# Reading a nanobody interface on a BrnT toxin

A phenylalanine on one of the target's strands offers an oily surface in a site crowded with arginines and lysines. That target is a BrnT family toxin from Microcystis, and our binder is a nanobody.

Target: MKYEWDQDKSDANLEKHGLSFEDAPLVFGGKCVTFEDSRFVYGEIRYITLGKLKGRVVLIVHTPRSNKTRIISMRKANNREQKIYQKRLEEN

Starting nanobody: QVQLQESGGGLVQPGGSLRLSCSASGSISGFLLMGWYRQALGKQRELVANIIDDGFTSYIDSVKGRFTISRDNAKNMVYLQMNSLKPEDTAVYFCNAEDDSGDFFLNWPQYWGQGTQVTVSS

Computed backbone of the complex, before any changes:
């Protein structure tokens, strides 16, 4: 899996959420649950992935770009999102 | 809370150009998505263009090749350059931003400007 991102966006994400996009591959390398973002229907498919980074559940917004995954946003999951992650892992 | 303010609308003849600007009261670098929507009289608001970053823009088919969305993170500005304007482009144009701090499974916060009128008429 190849990853890409805009560096200014990664820097802003680090300032806003305390997470760098450089850590996104670690999340995708573990157990993930991915949802299509049906609210975003304009021209591009947008996905939301829940996974773990250093023991915490995080949420990654991403979209496919040719043969790469473009990282758009990365933050800690809230309590409800964490429960959704656990429930989906137990069902799979 | 971020406030968005559009400017640059006006009256223009068919074939003319306008540049819309959207000024944000805070940093735009952390938004998930920004974009332009338009609403013609008696119609539903429709997406026109989106921008995530400099390398990721999208347009509805009717404006491709004529409109260009761009952003300036240092100035907290988003722009819509509109060329080869047609009467069917007449609408109120709204700037929009989507925040990523919400809840994916309930509602992501969105911010809207008040709109700027674009009228394309002979």
């Amino acid at each position: 899996m190849k990853y890409e991102w805009d560096q200014d966006k990664s820097d802003a994400n680090l300032e806003k959420h305390g997470l760098s996009f450089e850590d996104a591959p670690l999340v995708f390398g573990g157990k993930c649950v991915t949802f299509e973002d049906s609210r975003f229907v304009y021209g591009e498919i947008r996905y939301i992935t829940l996974g773990k980074l250093k023991g915490r559940v995080v949420l990654i917004v991403h979209t496919p770009r040719s043969n790469k995954t473009r990282i758009i946003s990365m933050r800690k999951a809230n309590n409800r999102e964490q429960k959704i992650y656990q429930k989906r892992l137990e069902e799979n | 809370q971020v406030q968005l303010q559009e400017s640059g609308g006006g009256l223009v003849q068919p074939g003319g150009s306008l540049r819309l600007s959207c000024s944000a009261s805070g940093s735009i670098s952390g938004f998930l998505l920004m974009g332009w929507y338009r609403q013609a009289l008696g119609k539903q608001r429709e997406l026109v263009a989106n921008i995530i970053d400099d390398g990721f823009t999208s347009y509805i088919d009717s404006v491709k090749g004529r409109f260009t969305i761009s952003r300036d993170n240092a100035k907290n500005m988003v722009y819509l350059q509109m060329n080869s304007l047609k009467p069917e482009d007449t609408a109120v144009y709204f700037c929009n931003a989507e925040d990523d701090s919400g809840d994916f499974f309930l509602n992501w916060p969105q911010y809207w400007g008040q709109g700027t009128q674009v009228t394309v008429s002979s």

All structures and binding effects here are computed, not measured. Numbering runs sequentially along each chain, without antibody conventions. Substitutions are always in the nanobody, and the starting design is our first running best.

## 1. Leu32Phe/Ile52Phe

Leu32 in CDR1 rests against the target's Arg46, Val61 and Ile72, while Ile52 in CDR2 meets its Lys9 and Ile72. The double change greatly hurts predicted binding. No reliable pose emerges, so crowding by the rings is only a guess.

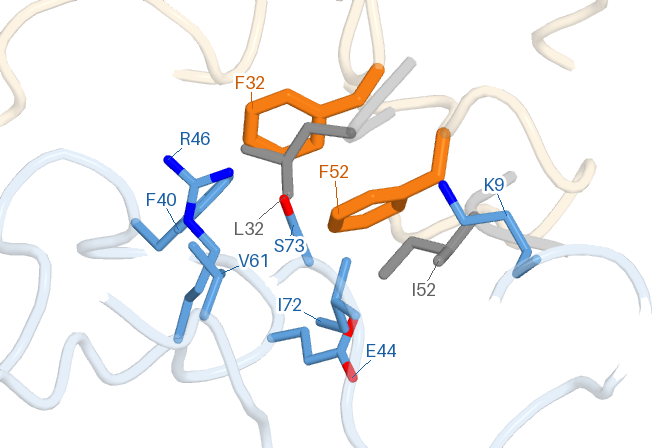
Leu32Phe/Ile52Phe near target Arg46, Val61 and Ile72, with old side chains gray, new ones orange and target residues blue. Each close-up shows one of several predicted models, with close polar atoms joined by dashes; only those that persist from model to model count as bonds in the text.

## 2. Ser101Tyr/Gly102Phe

In CDR3, Ser101 grazes the target, and Gly102 makes a backbone hydrogen bond to target Arg75. Relative to the running best, this pair lowers predicted affinity. The tyrosine reaches the target's Lys16 and His17, and the phenylalanine its Arg39, Ile48 and Val61. But the pose shifts, suggesting that the added bulk disturbs the wider fit.

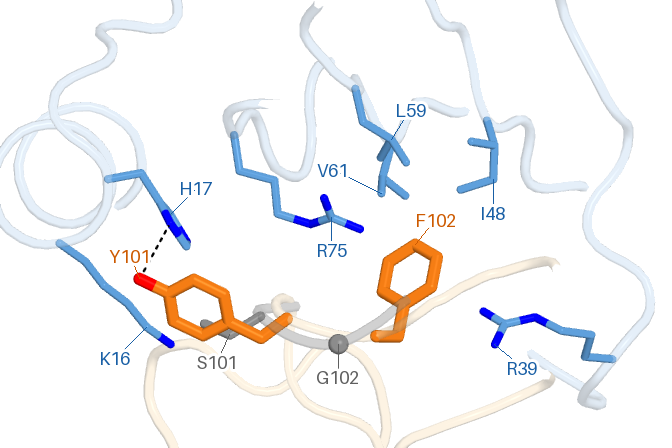
Ser101Tyr/Gly102Phe with target Lys16, His17, Arg39, Ile48, Val61 and Arg75.

## 3. Gly55Asp

Gly55 in CDR2 hydrogen-bonds through its backbone to target Arg65. Aspartate is predicted to do better, and this becomes the running best. It keeps that bond and adds a salt bridge to target Arg70, while the binder's Ser29 and Asn73 gain contacts around target Asp8. An acid plausibly suits this positive patch.

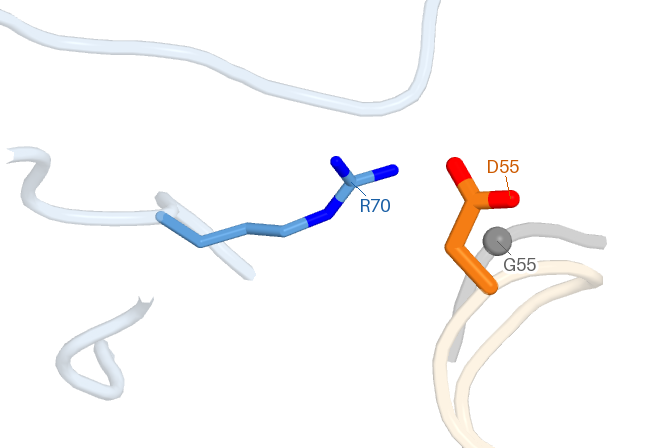
Gly55Asp beside target Arg70.

## 4. Ser29Asp

Ser29 in CDR1 lies against the target's Asp8 and Lys9. Once it becomes aspartate, the modelled interaction weakens. The backbone bond to Lys9 survives, but the new charge sits near the target's Asp6 and Asp8, so repulsion is the likely cause.

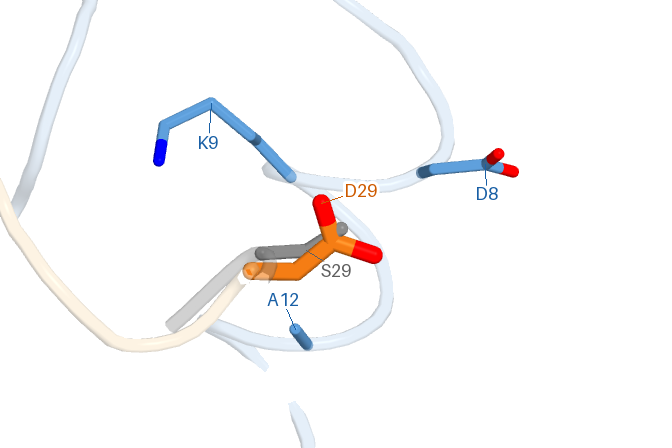
Ser29Asp with target Asp8, Lys9 and Ala12.

## 5. Leu32Tyr/Asp55Asn

Leu32 now touches target Val61, and Asp55 pairs with target Arg70. These substitutions badly hurt predicted binding. Tyrosine hydrogen-bonds to the target's Asp37 and Arg46, but Asn55 cannot keep the salt bridge, and the binder's Glu98 loses its own to Arg46. Either substitution could be responsible.

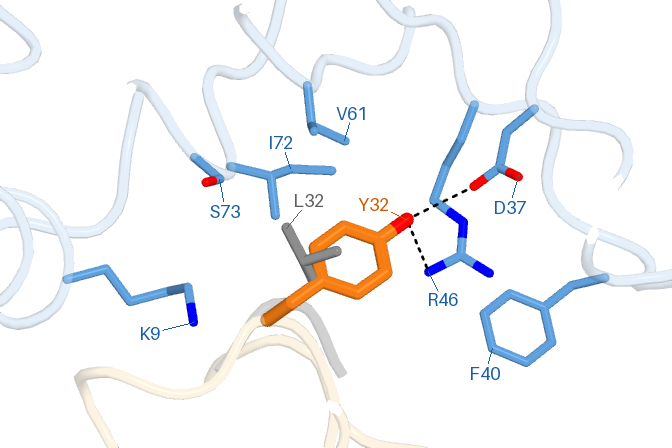
Leu32Tyr with target Asp37, Arg46, Val61 and Ile72.

## 6. Phe56Gly/Ser58Asn

In CDR2, Phe56 lies across the target's Glu44, Thr63, Arg65 and Arg70, while Ser58 only brushes its Tyr42. The pair raises predicted affinity over the running best, and we carry both forward alongside Asp55.

Gly56 makes little contact, Asn58 settles against the target's Tyr42 and Gly43, and the binder's Leu106 gains a backbone bond to target Arg39. Asp55 loses its salt bridge. Perhaps the loop sits more comfortably without a ring among polar residues, though we cannot credit either substitution alone.

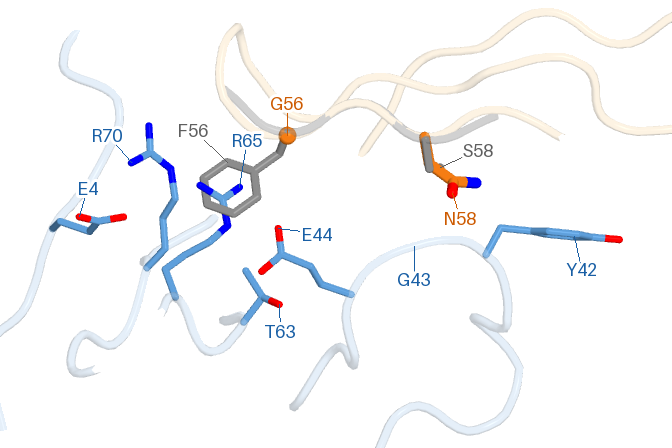
Phe56Gly/Ser58Asn with target Tyr42, Gly43, Glu44, Thr63, Arg65 and Arg70.

## 7. Gly102Asn

Gly102 contributes its backbone bond to target Arg75. Asparagine comes out far worse in the prediction. That bond stays, but the binder's Phe104 loses contacts with target Phe35 and Arg39, and its Trp108 loses a hydrogen bond to target Asp37. A side chain here may reshape CDR3.

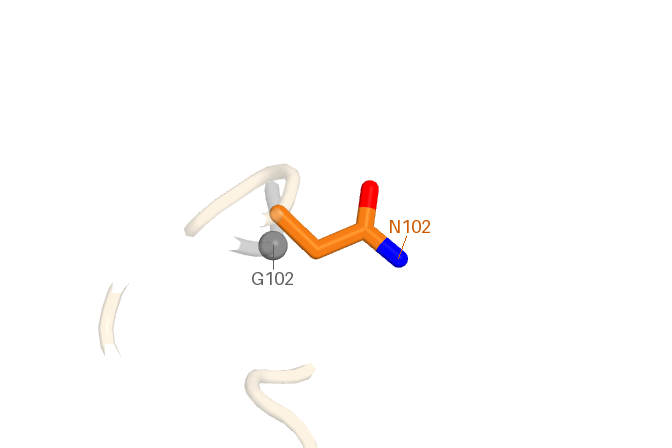
Gly102Asn, with no target residue close enough to draw.

## 8. Asp53Pro

Asp53 in CDR2 now forms salt bridges with the target's Arg65 and Arg70. With proline, the modelled interaction is severely undermined. Proline hardly touches the target, and although the binder's Asp54 takes over both bridges, CDR1 contacts slip. Lost charge and a constrained backbone may both contribute.

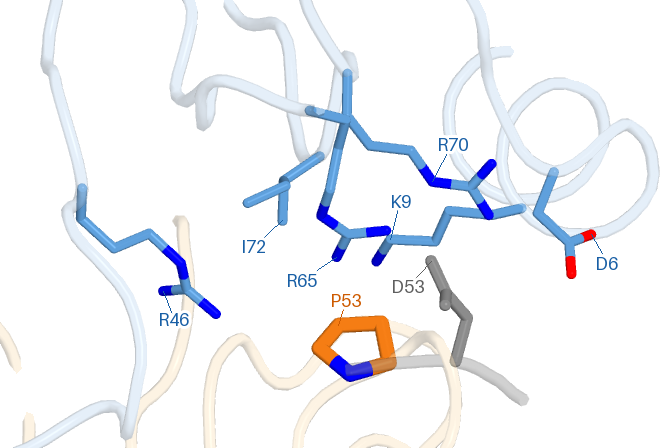
Asp53Pro with target Asp6, Lys9, Arg65 and Arg70.

## 9. Asp103Glu/Phe104Ser

In CDR3, Asp103 bonds to the target's Asn78 and Arg80, while Phe104 nestles among its Phe35, Asp37, Arg39 and Ile48. This change greatly hurts predicted binding. Glutamate retains only a backbone bond to Asn78, and serine makes glancing contacts. Losing both a salt bridge and aromatic packing probably explains it.

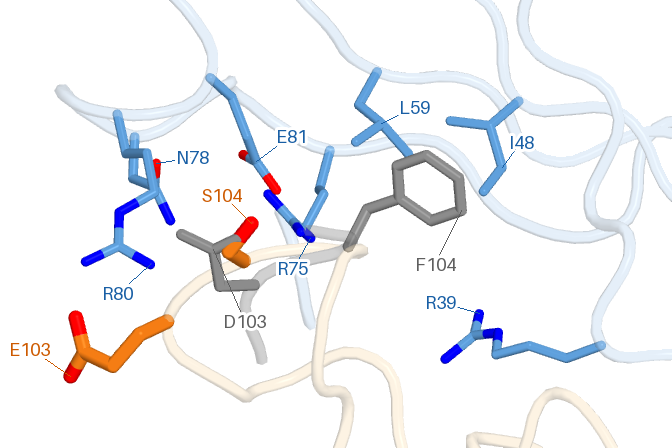
Asp103Glu/Phe104Ser with target Arg39, Ile48, Asn78, Arg80 and Glu81.

## 10. Gly102Leu

We return to Gly102 and its backbone bond with target Arg75. Against the running best, leucine sharply lowers predicted affinity. The bond again survives, but the binder's Ser29 and Asn58 lose their packing. Since polar and oily replacements both fare poorly, the loop probably needs glycine's small size or backbone freedom.

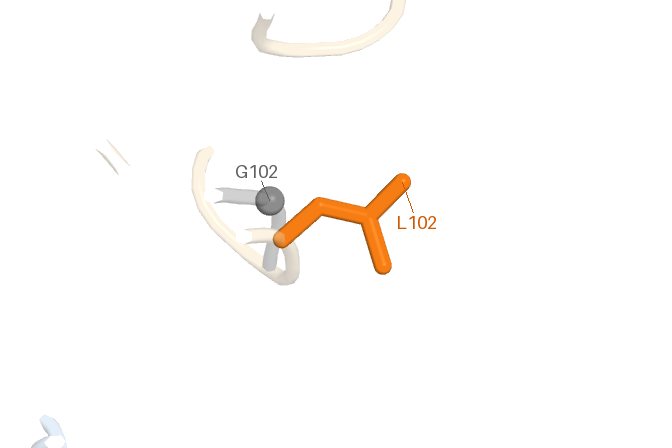
Gly102Leu, with no target residue within drawing range.

## 11. Ser27Thr

Ser27 in CDR1 just skims target Ala12. Threonine is predicted to be far worse. It skims the same residue, while the binder's Trp108 trades its bond to target Asp37 for packing on Arg39. The local contacts do not explain so large an effect.

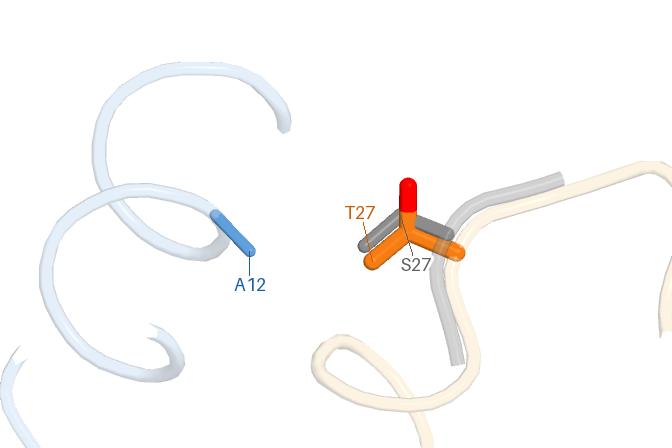
Ser27Thr beside target Ala12.

## 12. Leu32Phe

Here Leu32, which touches target Val61, changes alone. The modelled interaction becomes much weaker. The ring instead meets the target's Arg46, Ile72 and Ser73, and the binder's Ser29 loses its hold on target Asp8 and Lys9. Every aromatic variant at position 32 fares badly, suggesting that a ring displaces CDR1.

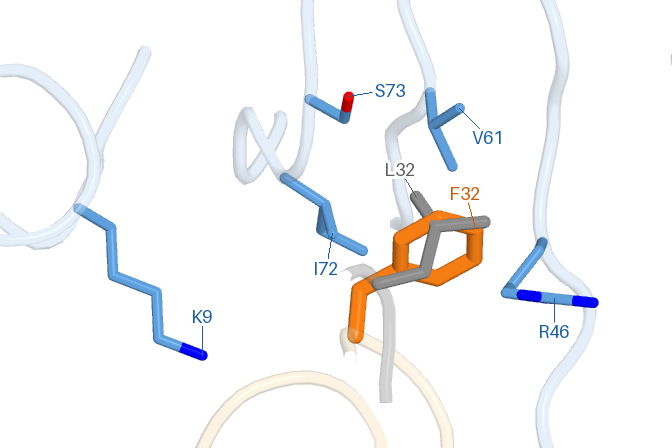
Leu32Phe with target Lys9, Arg46, Val61, Ile72 and Ser73.

## 13. Gly30Leu

Gly30 in CDR1 makes a backbone hydrogen bond to target Lys16. Leucine hurts predicted binding. It leans on the target's Ala12 and Lys16 but gives up that bond, apparently a poor exchange.

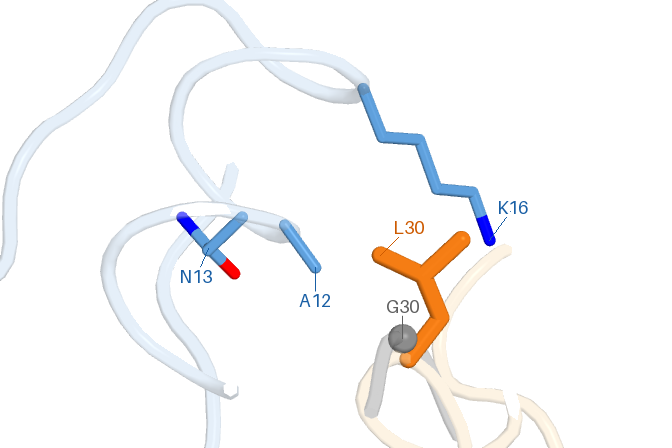
Gly30Leu with target Ala12, Asn13 and Lys16.

## 14. Leu33Gly/Asn50Asp

Leu33 in CDR1 packs against target Phe40, while Asn50 in CDR2 lightly touches that ring and target Tyr42. Predicted affinity falls below that of the running best. Glycine makes no steady contact, and aspartate only grazes Tyr42. Removing hydrophobic cover or adding charge beside these rings could each be costly.

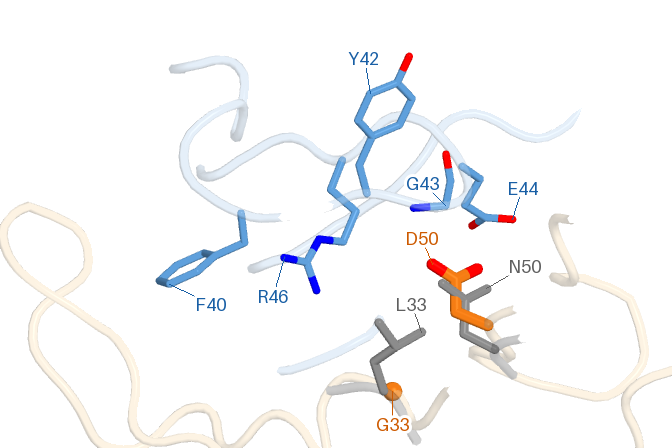
Leu33Gly/Asn50Asp with target Phe40, Tyr42 and Arg46.

## 15. Phe104Gln/Phe105Ile

In CDR3, Phe104 contacts the target's Phe35, Asp37, Arg39 and Ile48, and Phe105 its Phe35, Leu50, Glu81 and Ile84. This variant is predicted to bind less well. Glutamine scarcely reaches target Glu81, and isoleucine keeps only Ile84. The rings seem to cover a hydrophobic surface that these replacements cannot.

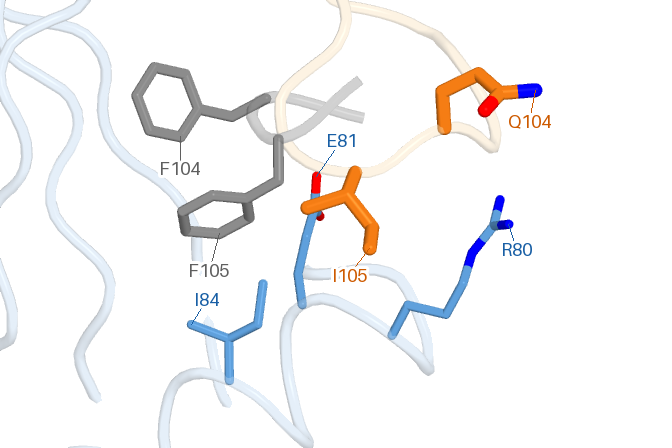
Phe104Gln/Phe105Ile with target Arg80, Glu81 and Ile84, the old binder laid onto the new pose.

## 16. Ser101Leu

Ser101 in CDR3 sits loosely by the target's Lys16, His17 and Arg75. With leucine, the modelled interaction is about the same, and the running best stays. Leucine packs on Lys16 and His17, while the binder's Asn58 loses contact with target Tyr42. This position seems to tolerate extra bulk without profiting from it.

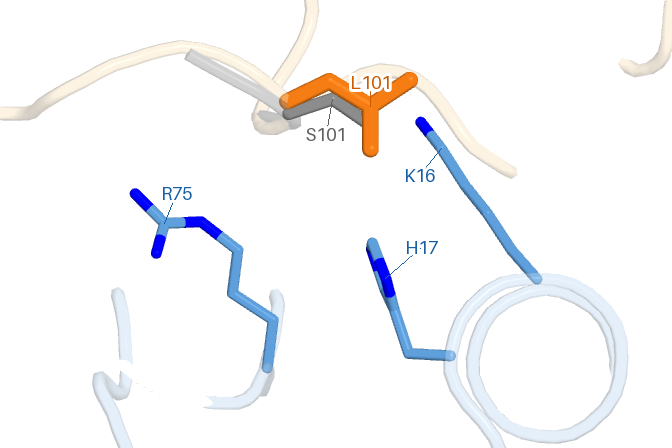
Ser101Leu with target Lys16, His17 and Arg75.

## What this target wants

The best design overall is variant 6, carrying Gly55Asp/Phe56Gly/Ser58Asn. Its interface is confidently modelled, and it is predicted to bind far better than the start.

Final nanobody: QVQLQESGGGLVQPGGSLRLSCSASGSISGFLLMGWYRQALGKQRELVANIIDDDGTNYIDSVKGRFTISRDNAKNMVYLQMNSLKPEDTAVYFCNAEDDSGDFFLNWPQYWGQGTQVTVSS

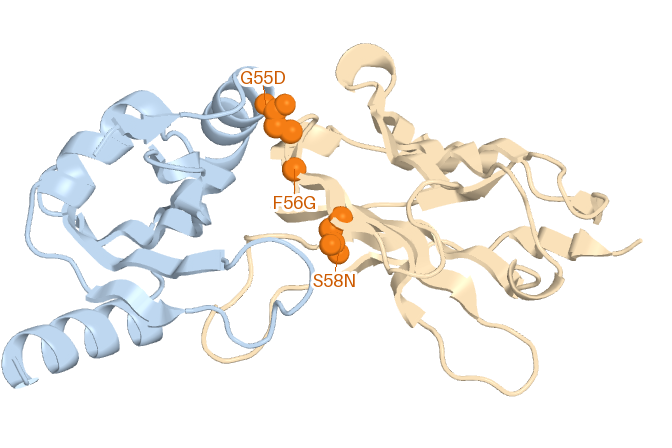
The final complex, target pale blue and binder pale orange, with side chains that differ from the start as orange spheres.

The predictions favor a CDR3 with phenylalanines at 104 and 105, covering the target's Phe35, Ile48, Leu50 and Ile84. Around them, binder acids meet target bases: Asp53 with Arg65 and Arg70, Glu98 with Arg46, Asp99 and Asp100 with Lys16, and Asp103 with Arg80. Glu98, Asp99 and Asp100 are never varied, so their case rests on contacts alone.

In CDR2, the predictions favor aspartate at 55, although its salt bridge does not persist, and glycine at 56 together with asparagine at 58. They also favor keeping leucines at 32 and 33, glycines at 30 and 102, and serines at 27 and 29.

They argue against rings at 32, proline at 53, and an acid facing the target's Asp6 and Asp8. Above all, they favor keeping the loops seated, since a new local contact often comes at the price of others across the interface.